The target was a bacterial CSD domain-containing protein: MLGKVKWFSKQKGYGFIEGDHGQDIFVHFSSIMGDGFRTLEEGQGVEFDIVQGPRGDQASNVQAR

The starting antibody Fv, with each chain numbered sequentially: VH: EVQLVQSGAEVKKPGASVKVSCKASGYTFTDYSMHWVRQAPGQGLEWIGGILPFFGVAYYRRKFQGRVTMTADTSTSTVYMELSSLRSEDTAVYYCARELGPITSFISPLAYWGQGTLVTVSS VL: DVQVTQSPSSLSASVGDRVTITCRSSQSLYDDDDDNSLSWYLHKPGKAPQLLIYDVSNRESGVPDRFSGSGSGTDFTLTISSLQPEDFATYYCLQSYMAVRTFGQGTKVEIK

Predicted complex (target, then binder):
Amino acid sequence: MLGKVKWFSKQKGYGFIEGDHGQDIFVHFSSIMGDGFRTLEEGQGVEFDIVQGPRGDQASNVQAR
Amino acid sequence: EVQLVQSGAEVKKPGASVKVSCKASGYTFTDYSMHWVRQAPGQGLEWIGGILPFFGVAYYRRKFQGRVTMTADTSTSTVYMELSSLRSEDTAVYYCARELGPITSFISPLAYWGQGTLVTVSS
Amino acid sequence: DVQVTQSPSSLSASVGDRVTITCRSSQSLYDDDDDNSLSWYLHKPGKAPQLLIYDVSNRESGVPDRFSGSGSGTDFTLTISSLQPEDFATYYCLQSYMAVRTFGQGTKVEIK
Repeated sequence: MLGKVKWFSKQKGYGFIEGDHGQDIFVHFSSIMGDGFRTLEEGQGVEFDIVQGPRGDQASNVQAR
Repeated sequence: EVQLVQSGAEVKKPGASVKVSCKASGYTFTDYSMHWVRQAPGQGLEWIGGILPFFGVAYYRRKFQGRVTMTADTSTSTVYMELSSLRSEDTAVYYCARELGPITSFISPLAYWGQGTLVTVSS
Repeated sequence: DVQVTQSPSSLSASVGDRVTITCRSSQSLYDDDDDNSLSWYLHKPGKAPQLLIYDVSNRESGVPDRFSGSGSGTDFTLTISSLQPEDFATYYCLQSYMAVRTFGQGTKVEIK
């Protein structure tokens, strides 16, 4: 799935991606692919999978585009 | 009034596990993250990790990765921290602490603290 | 991980003294929203830690005016303008950068 980072807090290590239908999808830094510290920037294009969390959809395998 | 009430003191042998609870009240439990911080005798404060009860996501300082598990029970507004393979250096007072701001804000200091739980690890 | 180092490790002071404690991070604490995530705590034996200052300079509710914070980037300062008897404690800075929380090693403020 493609989306756009709505916001991401480096200090908190999480944020939200706006998906194809305008939905907010939770992203935690542990779900971002890569080595070292994994962050996202507001407005950044991303590709990701959706997994079911206890309160709805969460992002997984998140890659910057 | 925000209150965090922790379980009582524990005495453990090396190699055992301990599970400390932190019951929250006075706010919407799932709107905030919860953190665990410890202080060993003669040492400073040490952050262990945090949990986001709404999302079911926990993350830990690398030092504790593989030995600590944080879970939340939203039906009882309670966070748990379980530390396994205990060593004598794990003897400490363990605190739960809530962030000042909700999970949707950037406000991240630890404003509300439990009373602390003494865990003693001795042979 | 970002490391933070406090100075001094301990100090002796009298009631009424001006006390300054510094916290230095191993790298800049700026992020995209221009907020520094640096906070200060007071800790007394047998009690839970108490938040004093957050986001470098914001005093938490109920914290007396004699406590102030300043700094940016890598260097941060907690100042107690006129030390009171209840201020003899250990003080910690806390950084929240790249999701990881790191406390300084602490500064013990003792009665002279």

None of these binders was made or assayed, so all structures and binding effects are computed predictions.

## Step 1: L:Asp32

The first substitution put alanine in place of L:Asp32, which sat in CDR-L1 near the like-charged target residue Glu41 (H: and L: mark the binder's heavy and light chains; target residues have no prefix). This likely made the binder neither tighter nor looser than the starting design, which remained the running best. Alanine made no lasting contact, and any repulsion it relieved was probably weak.

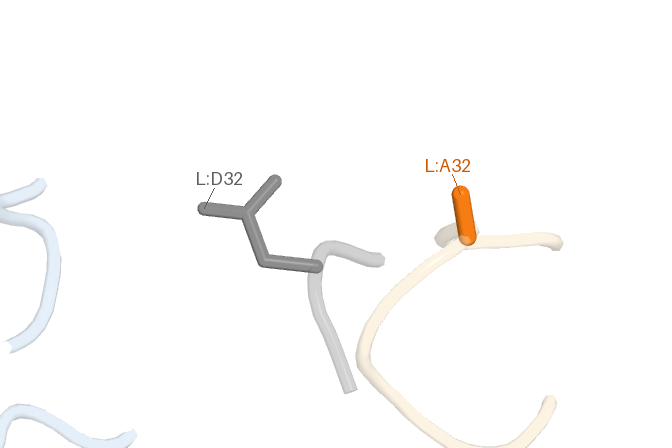
Alanine in place of L:Asp32, old side chain gray and new orange, with no target residue (blue in other close-ups) near enough to draw. Only one of the repeated predictions is pictured each time, with dashes for its possible hydrogen bonds; the description keeps to bonds found in a majority of the models.

## Step 2: H:Leu52

Phenylalanine went in place of H:Leu52, a CDR-H2 residue resting against Tyr14. Relative to the running best, predicted binding deteriorated. The complex could not be modelled with confidence, so it is only a guess that the rigid ring was too bulky here.

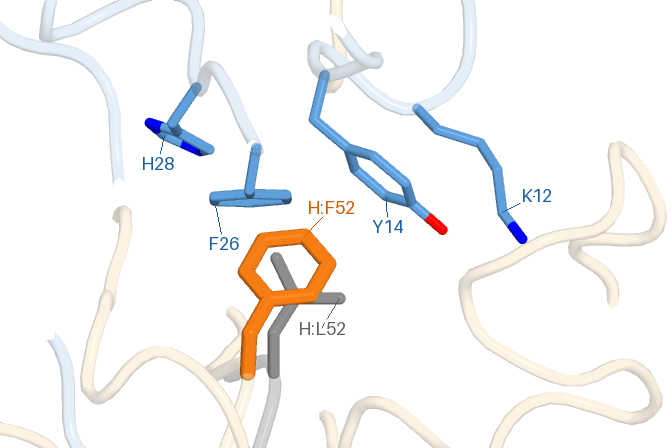
Phenylalanine in place of H:Leu52, with target Lys12, Tyr14, Phe26 and His28.

## Step 3: L:Val100

In CDR-L3, leucine took the place of L:Val100, which had no consistent contact with the target. With this substitution the modelled interaction was reinforced, and the design became the running best. Leucine reached Phe29 and neighbouring L:Ala99 settled against Phe37, although L:Met98 lost its backbone hydrogen bond with Lys10. The extra carbon probably let the side chain cover aromatic surface beyond valine's reach.

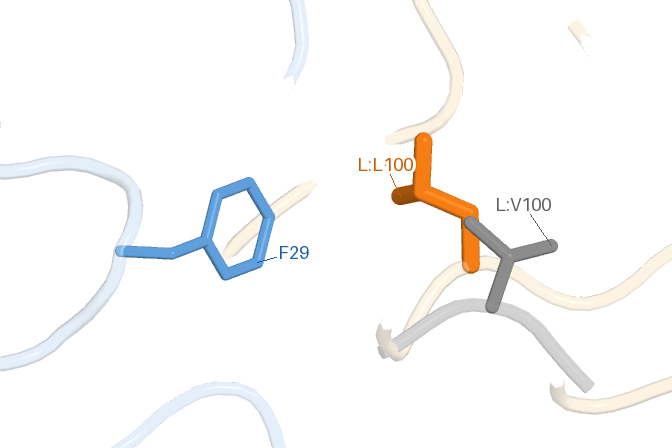
Leucine in place of L:Val100, with target Phe29.

## Step 4: H:Val57

Next came serine in place of H:Val57, which lay against His28 from CDR-H2. This likely made the binder far looser than the running best. No reliable pose emerged to explain why, but a small polar side chain would be a poor replacement for valine's methyl groups against the histidine ring.

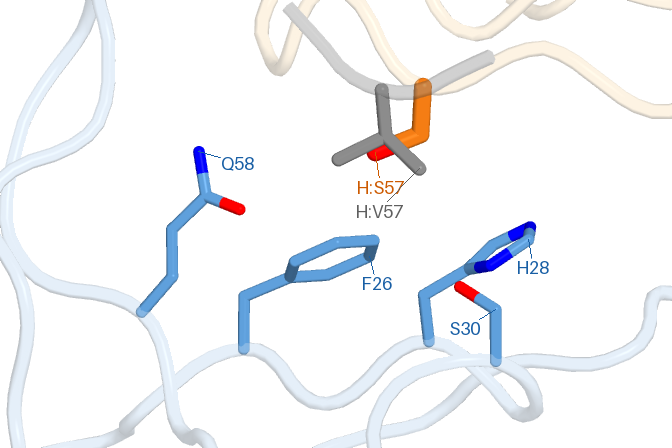
Serine in place of H:Val57, with target Phe26, His28, Ser30 and Gln58.

## Step 5: L:Asp34

Glycine was put in place of L:Asp34, which only grazed Lys10 and Gln11 from CDR-L1. Predicted binding persisted essentially unchanged, and the aspartate stayed. Glycine found no stable partner, suggesting that those glancing contacts were worth little despite the opposite charges of aspartate and lysine.

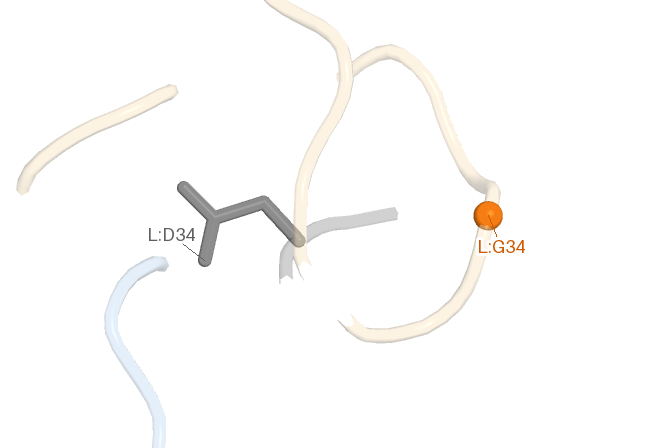
Glycine in place of L:Asp34, with no target residue near enough to draw.

## Step 6: H:Tyr59

Alanine went in place of H:Tyr59, a CDR-H2 residue packed against both His28 and Phe29. The substitution undermined the computed interaction relative to the running best. Alanine only brushed those two residues, and L:Ala99 lost its Phe37 contact and its backbone bond with Lys10. L:Met98 picked up a backbone bond with Lys10 and a contact with Phe29, while H:Leu52 reached Phe26, but these apparently could not replace a broad ring spanning two target side chains.

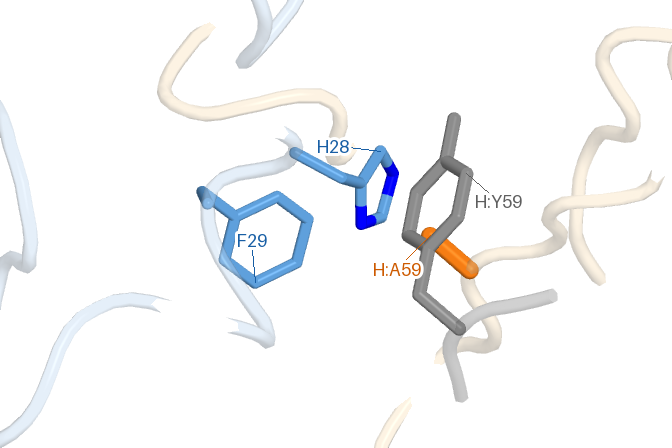
Alanine in place of H:Tyr59, with target His28 and Phe29.

## Step 7: H:Phe106

In CDR-H3, alanine took the place of H:Phe106, which leaned on Ser9. The result was likely a looser binder than the running best. Alanine merely skimmed Gln11 and Lys12, L:Ser37 lost its hydrogen bond to Gln11, and L:Ala99 came away from Phe37. The phenyl ring may have helped seat the light chain as well as supplying its own contact.

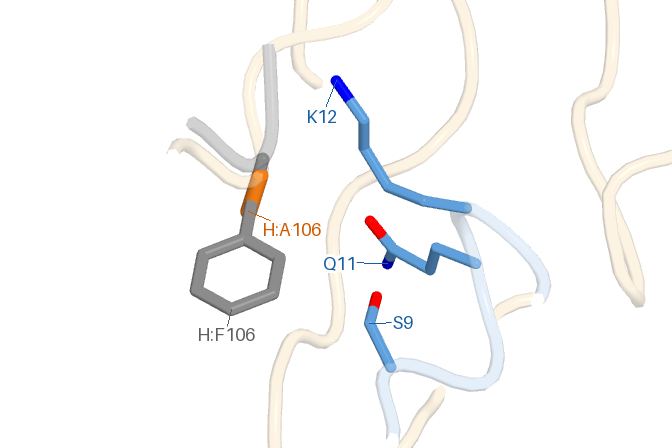
Alanine in place of H:Phe106, with target Ser9, Gln11 and Lys12.

## Step 8: H:Phe106 again

Tyrosine in place of H:Phe106 added a hydroxyl to the ring lying on Ser9. Against the running best, predicted binding deteriorated. Tyrosine kept the Ser9 contact and L:Tyr97 gained one with Phe37, yet the same two light-chain contacts vanished as with alanine. A ring alone seemed insufficient, perhaps because accommodating the hydroxyl shifted the fit.

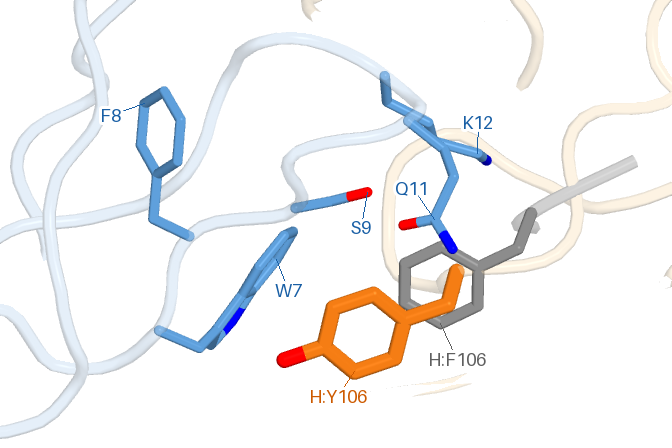
Tyrosine in place of H:Phe106, with target Trp7, Phe8, Ser9, Gln11 and Lys12.

## Step 9: L:Leu100

Serine was put in place of L:Leu100, the residue that had reached Phe29. Owing to this substitution, the modelled interaction was undermined, and leucine was retained. Serine held no steady contact. L:Met98 regained its backbone bond with Lys10, but L:Ser37 lost its bond to Gln11 and L:Ala99 its packing with Phe37. Together with the valine result, this suggested a need for both length and hydrophobicity.

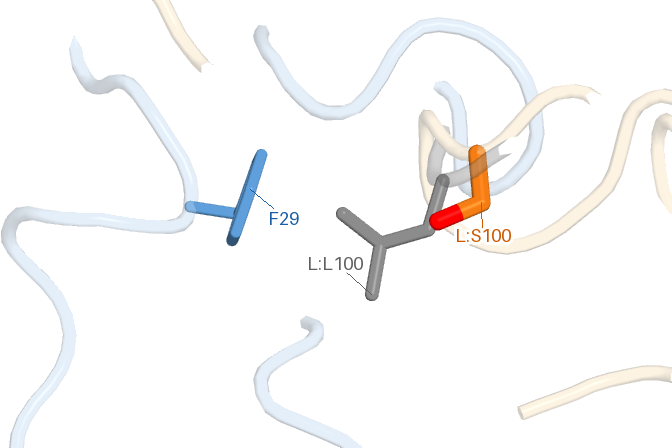
Serine in place of L:Leu100, with target Phe29.

## Step 10: H:Phe54

Leucine went in place of H:Phe54, which lay along Arg55 from CDR-H2. The binder was likely neither tighter nor looser than the running best, so phenylalanine stayed. Leucine also packed against Arg55, and L:Tyr97 gained a hydrogen bond to Lys10. A sizeable nonpolar side chain appeared to suffice, aromatic or not.

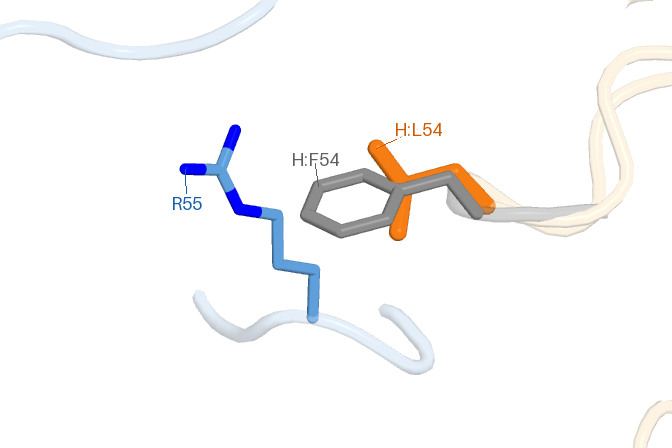
Leucine in place of H:Phe54, with target Arg55.

## Step 11: H:Phe55

Next door, tyrosine took the place of H:Phe55, which rested on Phe26 and made a backbone hydrogen bond to Gln58. Predicted binding improved, and tyrosine joined L:Leu100 in the running best. Both contacts persisted, and L:Tyr97 gained a hydrogen bond to Lys10. That bond had also appeared in step 10 without benefit, so the contacts did not readily explain the gain.

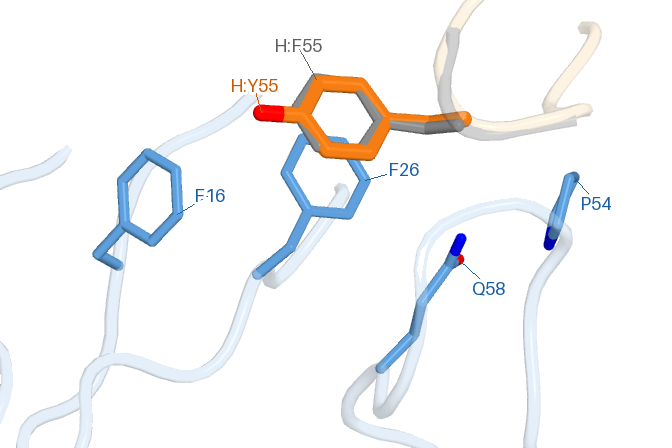
Tyrosine in place of H:Phe55, with target Phe16, Phe26, Pro54 and Gln58.

## Step 12: H:Leu52 again

Tyrosine was then put in place of H:Leu52, still in contact with Tyr14. This severely undermined the computed interaction relative to the running best. As with phenylalanine, there was no trustworthy pose to inspect. Two setbacks with aromatic rings suggested a space better suited to leucine's smaller, more flexible side chain.

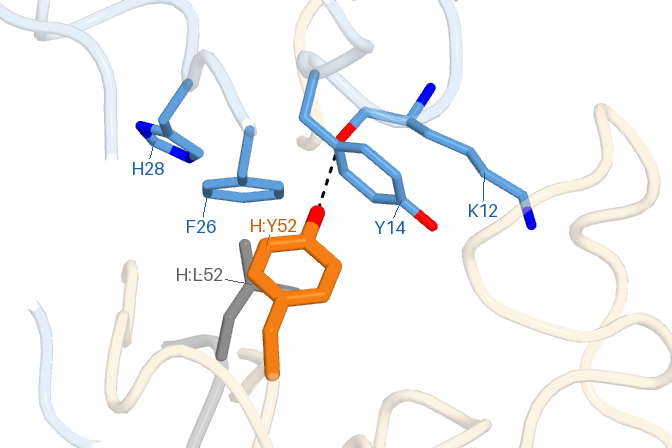
Tyrosine in place of H:Leu52, with target Lys12, Tyr14, Phe26 and His28.

## Step 13: H:Tyr55

Asparagine went in place of H:Tyr55, with its Phe26 packing and backbone bond to Gln58. This likely gave a far looser binder than the running best. Asparagine made only faint contact with Phe26, Pro54 and Arg55, while H:Phe54 left Arg55 for Phe26. H:Ser108 and L:Ser37 lost their hydrogen bonds to Gln11, although L:Ser37 now packed against it and H:Ile103 against Tyr14. Since both phenylalanine and tyrosine fared better, a ring on Phe26 probably anchored this loop.

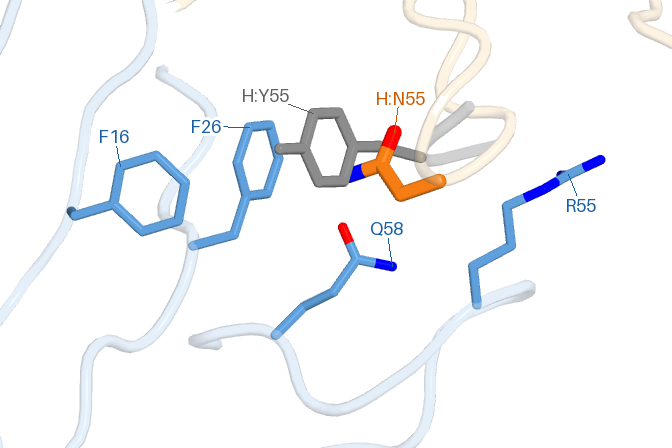
Asparagine in place of H:Tyr55, with target Phe16, Phe26, Arg55 and Gln58.

## Step 14: L:Ser96

In CDR-L3, proline took the place of L:Ser96, which lightly touched Gln11. Relative to the running best, predicted binding deteriorated. Proline packed against Gln11, and L:Met98 reached Arg38 and Thr39. However, H:Phe106 lost its packing with Lys12, and L:Tyr97 lost its hydrogen bond to Lys10 and its backbone bond with Gln11. Proline's restricted backbone may have bent this part of the loop unfavorably.

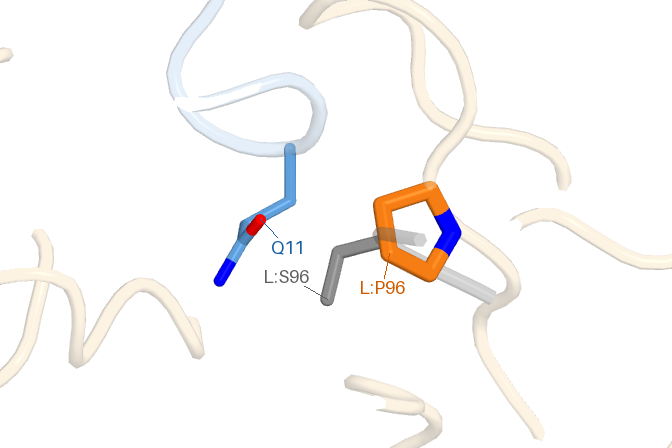
Proline in place of L:Ser96, with target Gln11.

## Step 15: L:Ala99

Further along that loop, proline went in place of L:Ala99, which contacted Phe29 and Phe37 and shared a backbone hydrogen bond with Lys10. The substitution reinforced the modelled interaction and was carried forward. Proline, which has no amide hydrogen, lost the Lys10 bond but nestled against Gln11, Gly13, Phe29 and Phe37. H:Phe106 gained packing and a backbone bond with Gln11, while H:Ser108 lost its bond to Gln11 and L:Tyr97 lost the same bonds as in step 14. Broader packing, and perhaps a loop stiffened in a suitable shape, seemed to outweigh those losses.

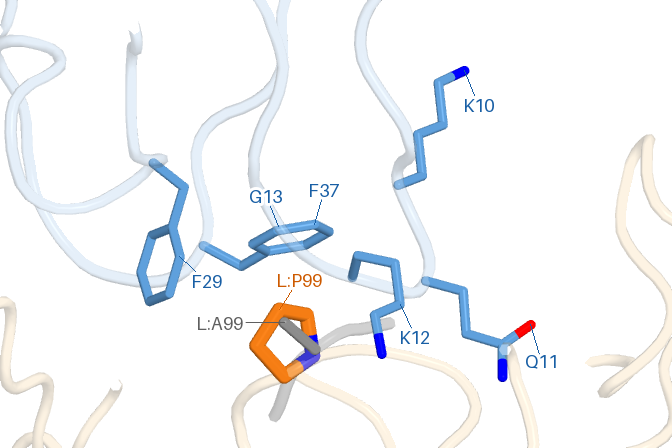
Proline in place of L:Ala99, with target Lys10, Gln11, Lys12, Gly13, Phe29 and Phe37.

## What the predictions favored

The overall best design: VH: EVQLVQSGAEVKKPGASVKVSCKASGYTFTDYSMHWVRQAPGQGLEWIGGILPFYGVAYYRRKFQGRVTMTADTSTSTVYMELSSLRSEDTAVYYCARELGPITSFISPLAYWGQGTLVTVSS VL: DVQVTQSPSSLSASVGDRVTITCRSSQSLYDDDDDNSLSWYLHKPGKAPQLLIYDVSNRESGVPDRFSGSGSGTDFTLTISSLQPEDFATYYCLQSYMPLRTFGQGTKVEIK

It carried H:Tyr55, L:Pro99 and L:Leu100 and was predicted to bind far better than the start, with moderate confidence in the modelled interface.

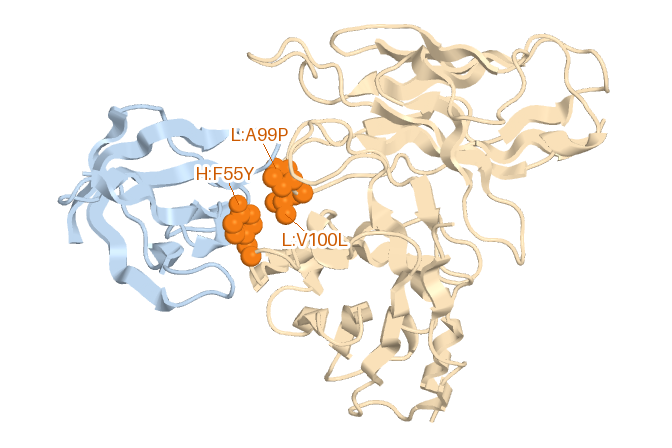
The final complex, target pale blue and binder pale orange, with side chains that differ from the start as orange spheres.

The predictions chiefly favored covering the target's aromatic residues with well-fitted, largely nonpolar side chains. In CDR-H2, that meant a ring at H:55 on Phe26, preferably tyrosine, along with valine at H:57 on His28, tyrosine at H:59 across His28 and Phe29, and leucine at H:52 on Tyr14. In CDR-L3, proline at L:99 and leucine at L:100 covered Phe29 and Phe37. CDR-H3 contributed backbone hydrogen bonds to Gln11, Lys12 and Tyr14, with phenylalanine preferred at H:106.

The predictions disfavored small or small polar replacements at H:55, H:57, H:59, H:106 and L:100, as well as aromatic rings at H:52, tyrosine at H:106 and proline at L:96. They were indifferent between leucine and phenylalanine at H:54, and to removing the negative charge at L:32 or L:34.